A binder at this site had to cover aromatic and aliphatic side chains spread over helices and proline-rich loops, while also accommodating an exposed strand edge and nearby acidic groups. The target was a response regulator from Hymenobacter. Every structure and binding effect described here was a computational prediction, not a measurement.

Target sequence: MLPFHVLLIEDACIFQYGLSWQLAAWGFQHVVVASTSQEAVRAAARQRPDLILVSASLKGTPGGLETVRLIQQQYASLIPVLVLQDYRPGGEPQVLPSQLLNYRCLPKPPTVEELQEGVELSIRDLALATVS

Starting minibinder: GIHEFHPGMLVPESLLEEVLDYVRDVVGNKGWTAKRLRAAIEQVKQIIAPAEKNPNLSERQKELIAETKANLKIAEERLAKLEAAQ

In silico complex, binder last:
């Protein structure tokens, strides 16, 4: 089985650990965590990710969504992306940039079932892209 | 930093502090839907379960875990009420 590399771009430690633990519990052995845009770009350069999970609320400049766009441009590839949109009662909705491609949105925190479906669909999209 | 996640990593005290703050915020805000509250509870449990397996917990860490579990009980009771009303 080819190694499958997940890049998690998230600066909140509770979600870094919780999401990584769940991915590991499903057998993902290569989960790399980056807390900033610069860390994420460096991690992607060291090892091409097969799937990116990114916080829409990543602090700093550039934000999480532009960071993912830079990584996709780096590889000239639409690496599948799960965008984690922060859910807080009374919080303002986040606007996704129209130029981000090949993504799915999940609420943050996602349920285990929501995360599993998002990951499974992203893997299926990757398999279909490589076949065609 | 950049790091590869390993499931054997110890849960640091600073993460236990953040988890307690998070669950207190969840309990203190009545606007959570059932599904999002369930997801928040799952997230907290994902951290607390491995943390409890550490045989070398400090007294501070034991206190953080106990307080987190007390708040989890409140959150779970609220979730049960929300789900019963559906």

The binder laid its N-terminal loop along the target's strand at V31 to V33 and set two helices against the adjoining surface. Each candidate was made from, and compared with, the template: the best design up to that point, initially the starting one.

## Candidate 1: E18L/A39N

With E18L/A39N, predicted affinity declined steeply from the template. Binder E18 had rested on target C13, and binder A39 on target P109, P110 and T111. The candidate had no reliable modelled placement, so its contacts could not explain the loss or assign it to either mutation.

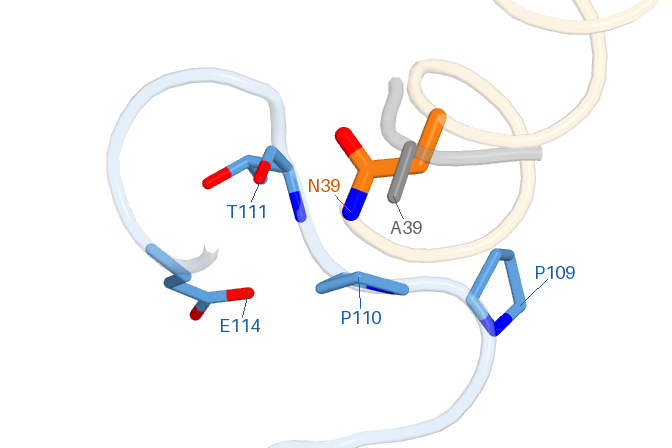
A39N near target P109, P110, T111 and E114, with the old side chain gray, the new one orange and the target's residues blue. Only one of the repeated predictions is pictured each time, with dashes for its possible hydrogen bonds; the text goes by what most predictions agree on, which may be fewer bonds.

## Candidate 2: E4F/P50R

In the E4F/P50R variant, predicted recognition was about equal to the template's. Binder position 4 exchanged a hydrogen bond to target H30 for nonpolar contact with target V32, while position 50, in the second helix, shifted from target Y17 to W21. These exchanges brought no net advantage, and the template stood.

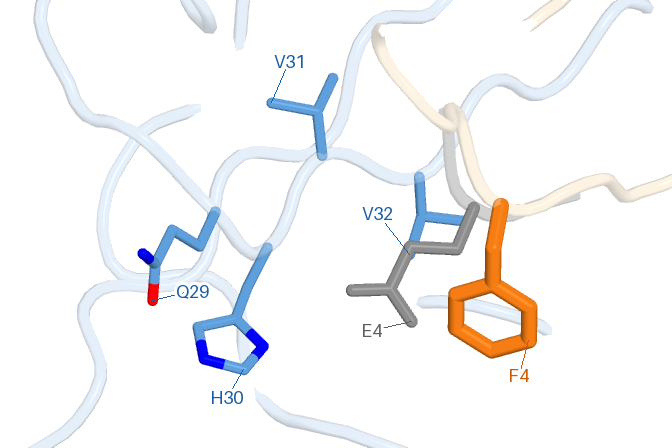
E4F beside target Q29, H30, V31 and V32.

## Candidate 3: Y22F

Under Y22F, computed affinity held steady. Without its hydroxyl, this ring in the binder's first helix still lay on target I14, but met P109 in place of F15. The hydroxyl appeared dispensable, as expected for a ring serving mainly as nonpolar surface.

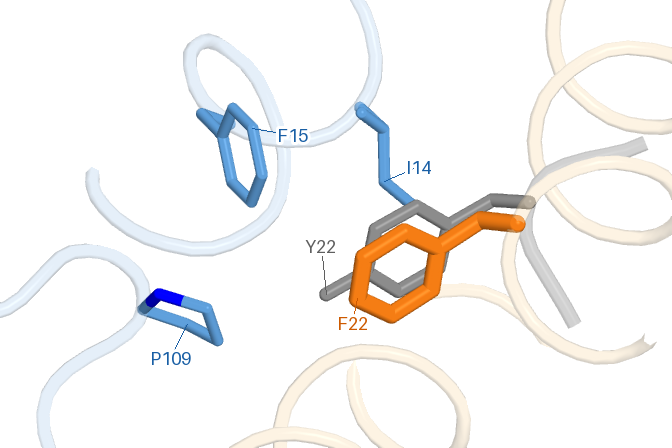
Y22F with target I14, F15 and P109.

## Candidate 4: F5Y/Q46R

F5Y/Q46R left the binder predicted to bind much as before. Binder Y5 kept the phenylalanine's contacts with target Y17 and S20 and reached V33, but gave up W21, A24 and V31, including the backbone hydrogen bond to V31. Binder R46 preserved the glutamine's hydrogen bond to target Q22. New contacts from binder M9 and P12 to target Y17 may have compensated.

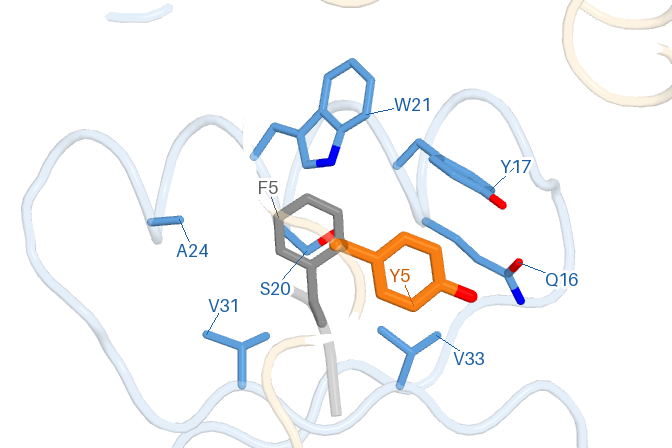
F5Y among target Y17, S20, W21, V31 and V33.

## Candidate 5: E42R

Set against the template, E42R was indistinguishable in predicted binding. Binder E42 had hydrogen-bonded to the backbone of target V112, close to the like charge of target E113. Arginine removed that repulsion, leaned on V112 and hydrogen-bonded to target Q22. Relieving the charge may simply have offset the lost backbone bond.

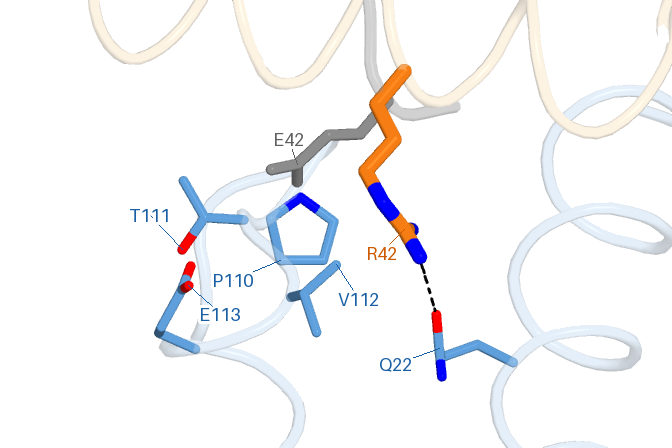
E42R near target Q22, V112 and E113.

## Candidate 6: E4D

For E4D, the prediction was a decline in affinity. Shorter by one methylene, the binder's aspartate lost the hydrogen bond to target H30 and only grazed V31 and V32. Binder F5 also lost its backbone bond to target V31, and binder I2 left target E39 and R42. Since phenylalanine had been tolerated at position 4, this wider loosening seemed a likelier cause than the H30 bond alone.

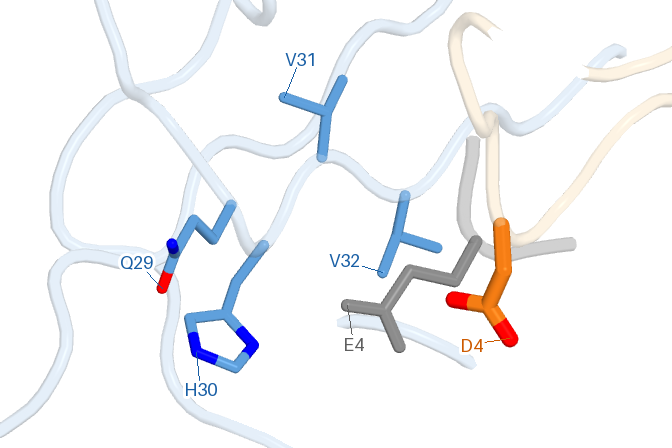
E4D beside target H30, V31 and V32.

## Candidate 7: Q43F

In the Q43F variant, predicted recognition improved over the template. The glutamine, in the binder's second helix, had lain against target F15 and G18. Phenylalanine kept both and added I14, L19 and P109, probably gaining by filling a hydrophobic hollow where a polar amide was costly to bury. Elsewhere, binder K35 formed a salt bridge with target E114, and binder E18 hydrogen-bonded to the backbone of target C13 and I14, although binder A39 drew away from target P109 and P110. This candidate became the template.

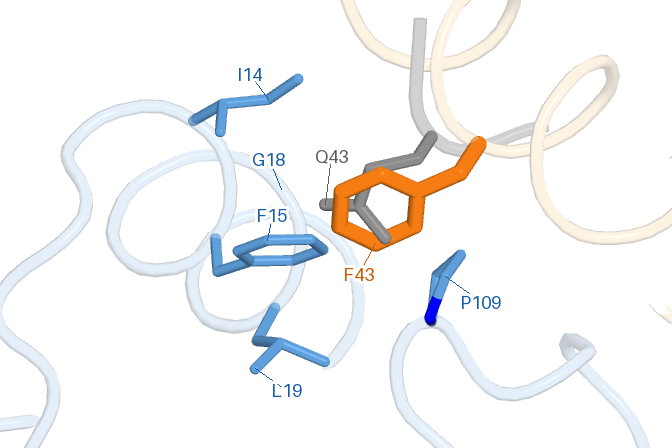
Q43F among target I14, F15, G18, L19 and P109.

## Candidate 8: V11M

Under V11M, modelled affinity stayed level with the new template. Methionine in the binder's loop touched target Y17, just as valine had, and its extra length found no further partner.

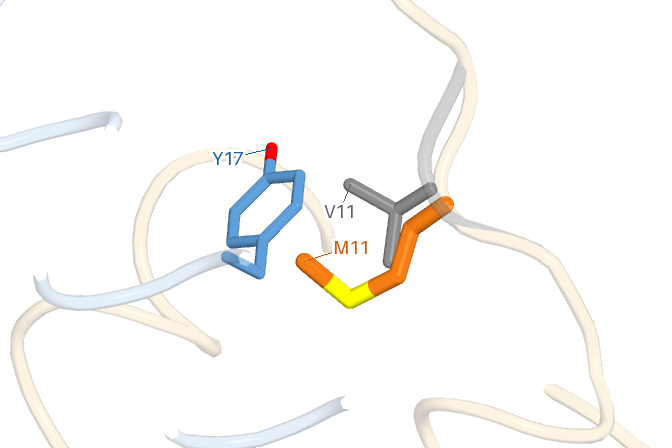
V11M against target Y17.

## Candidate 9: E4D

E4D, now on the template carrying F43, made little difference to predicted binding. The aspartate again lost target H30 and held no lasting contact, while binder G1 lost its hydrogen bond to target E39. The contacts did not explain why the earlier penalty vanished, though a better-anchored helix might have reduced reliance on the loop.

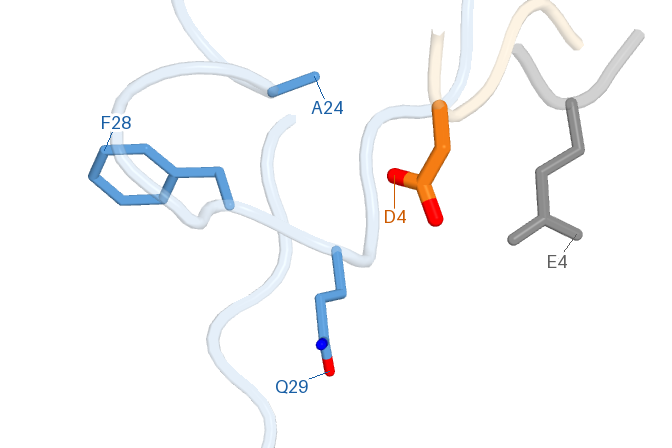
E4D near target A24, F28 and Q29, with the old binder laid onto the new pose.

## Candidate 10: P7S

Compared with the template, P7S was alike in predicted binding. The proline in the binder's loop had touched target A24, whereas serine found no stable partner. That small contact apparently contributed little.

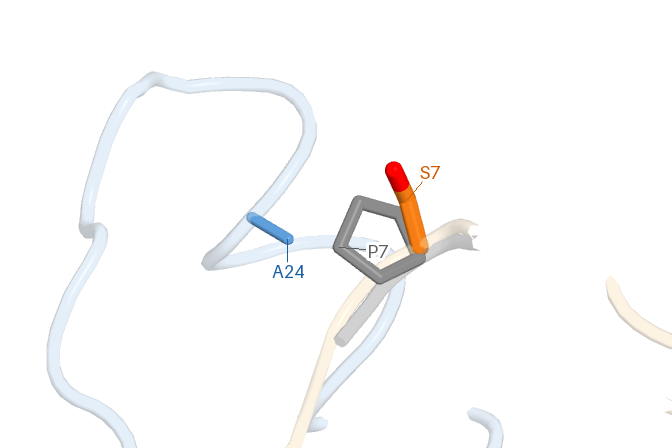
P7S near target A24.

## Candidate 11: E4P

For E4P, computed affinity showed no real departure from the template. Proline at binder position 4 could not hydrogen-bond to target H30 and merely brushed V31 and V32, again suggesting that the glutamate's bond was optional.

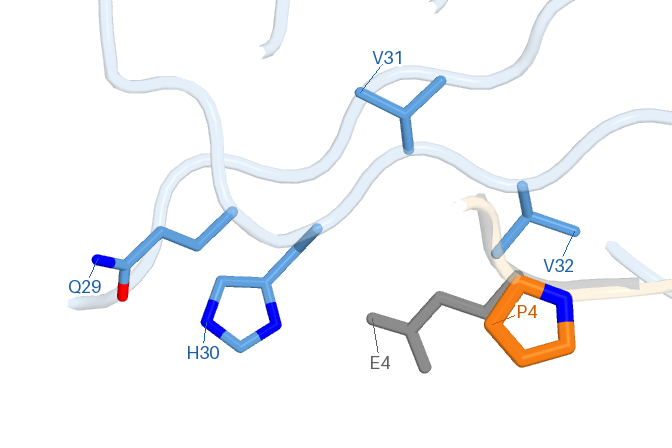
E4P beside target H30, V31 and V32.

## Candidate 12: V11M/A39L

In the V11M/A39L variant, predicted recognition was far poorer than in the template. Binder M11 still met target Y17, and binder L39 met only T111, as alanine had. However, the salt bridge from binder K35 to target E114 broke, and binder F43 lost target L19. Because V11M alone had been neutral, the leucine was the likely cause, perhaps by propping the helix away from the target.

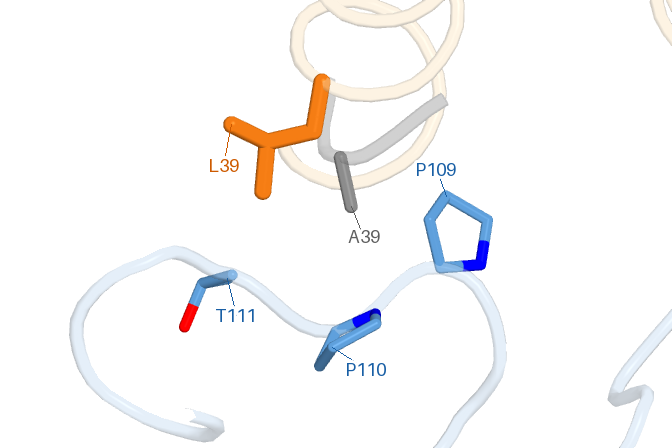
A39L facing target P109, P110 and T111.

## Candidate 13: H3R/A39Y

Under H3R/A39Y, predicted affinity fell sharply. Binder R3 retained the backbone pairing with target V33 and added hydrogen bonds to target Q16 and S35. Binder Y39 spread beyond target T111 to cover P109 through V112, bonding to the P110 backbone. Despite these additions, binder F43 again lost target L19. Neither mutation was isolated, but all three enlargements of A39 had accompanied large losses, suggesting that this position had little room.

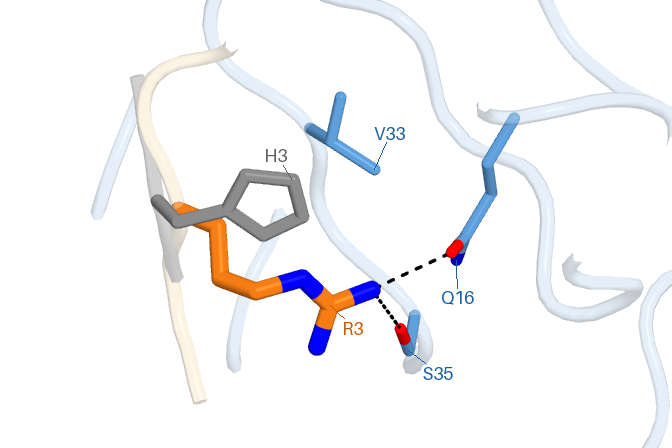
H3R with target Q16, V33 and S35.

## Candidate 14: V11L/E18V

V11L/E18V gave a binder expected to bind about as well as the template. Binder L11 stayed on target Y17. Binder V18 surrendered the glutamate's hydrogen bonds to the backbone of target C13 and I14 but lay against both residues, so nonpolar contact seemed an adequate substitute.

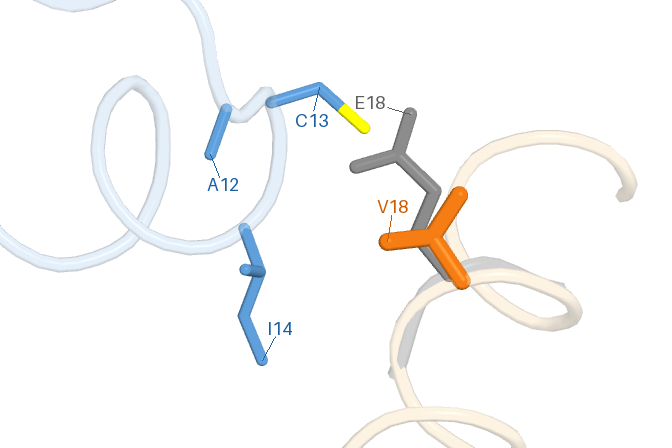
E18V beside target A12, C13 and I14.

## Candidate 15: E4V

Set beside the template, E4V was comparable in modelled binding. The binder's valine only skimmed target H30, V31 and V32. It added little nonpolar contact, and losing the hydrogen bond to H30 again carried no evident cost.

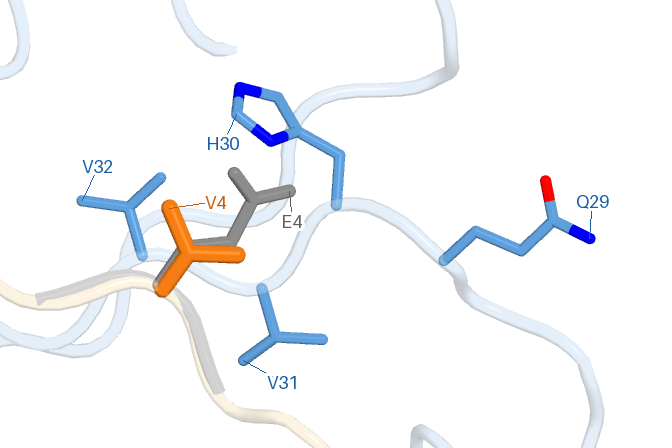
E4V beside target H30, V31 and V32.

## Candidate 16: H3Y/F5L

For H3Y/F5L, predicted affinity was essentially unchanged. Binder Y3 had no persistent contact, and binder L5 kept only target Y17 of the phenylalanine's five partners. The backbone bonds to target V31 and V33 both disappeared. Such tolerance implied that the strand pairing was not the main source of affinity in this template.

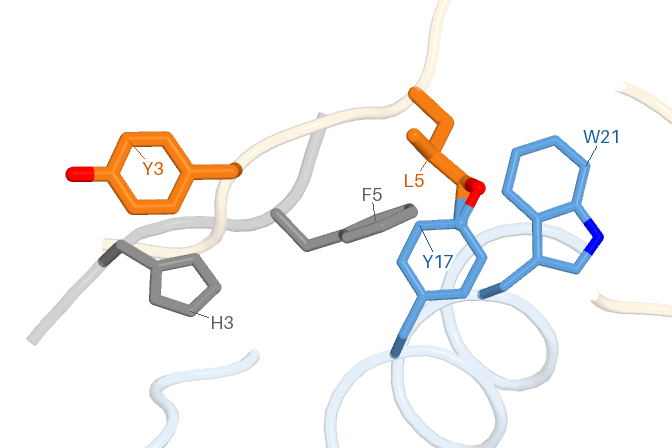
F5L and H3Y with target Y17 and W21, the old binder laid onto the new pose.

## Candidate 17: A40V/P50N

In the A40V/P50N variant, predicted recognition surpassed the template's. Binder A40 had scarcely reached target P109, whereas valine sat against its ring. Binder N50 lay on target W21, as the proline had in this template. The binder's loop also resettled, with P7 hydrogen-bonding through backbone to target W21, V11 moving onto W21 and P12 onto Y17. Valine may have filled a gap, and replacing proline may have eased the helix, but their contributions could not be separated. Both mutations were carried forward.

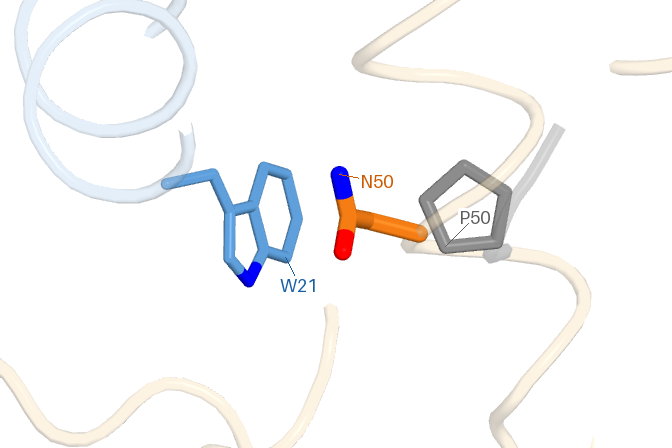
P50N against target W21.

## Candidate 18: I47P

Under I47P, computed affinity dropped below that of the updated template. Binder I47 had covered target G18 and W21, while proline touched only Y17, and the loop's newly gained contacts with target W21 and Y17 were undone. Proline lacks an amide hydrogen and offers less nonpolar reach, so helix distortion and poorer packing were both plausible causes.

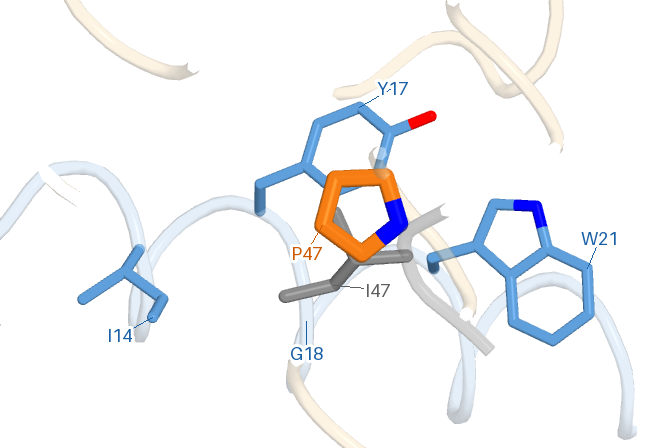
I47P among target I14, Y17, G18 and W21.

## Candidate 19: F5L/E18V

F5L/E18V left the binder predicted to bind no differently. Binder L5 remained on target Y17 and S20, added Q16 and V33, and made a backbone hydrogen bond to W21 in place of the one to V31. Binder V18 again kept contact with target C13 and I14 without hydrogen bonds. Both positions appeared adaptable, and the template was retained.

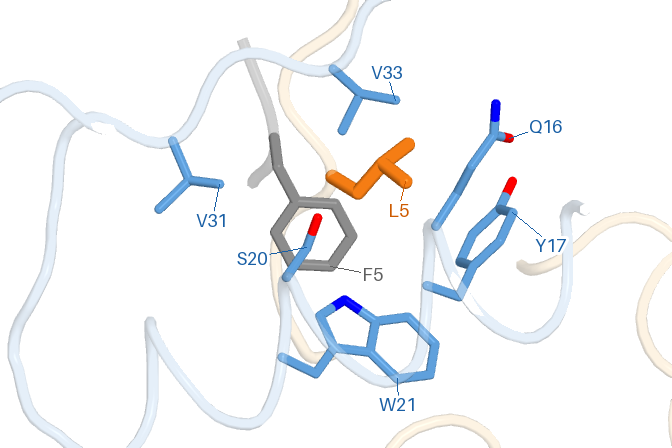
F5L among target Q16, Y17, S20, W21, V31 and V33.

## What the target favored

The best design was candidate 17, carrying A40V/Q43F/P50N. It had a confidently modelled interface and was predicted to bind far better than the starting binder.

Final sequence: GIHEFHPGMLVPESLLEEVLDYVRDVVGNKGWTAKRLRAVIEFVKQIIANAEKNPNLSERQKELIAETKANLKIAEERLAKLEAAQ

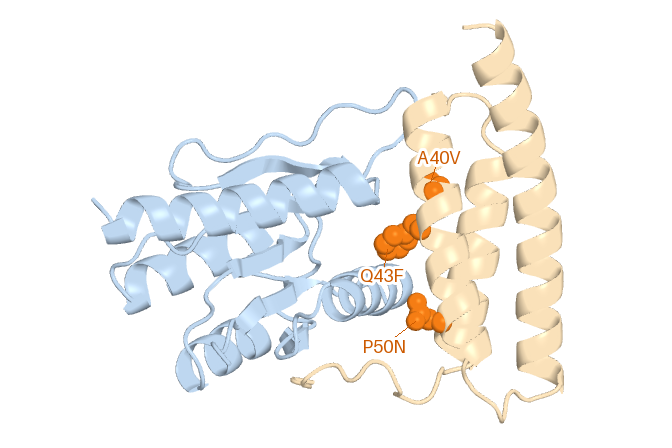
The whole final complex, with the target pale blue, the binder pale orange and the side chains that differ from the start as orange spheres.

The predictions favored a closely fitted, nonpolar face on the binder's second helix: phenylalanine at 43 against target I14, F15, G18, L19 and P109, isoleucine at 47 over target G18 and W21, and a small alanine at 39 facing target T111. Valine at 40 and asparagine at 50 were favored as a pair. Binder K35 and R36 supplied positive charge to target E114, and binder W32 covered target Y87 and P89, although these three were never varied.

Binder positions 3, 4, 5, 7, 11, 18, 22, 42 and 46 accepted at least some substitutions without predicted gain, though aspartate at 4 was harmful before F43 was present. The predictions argued against proline at 47 and, most strongly, against larger side chains at 39, even when the resulting design made additional contacts.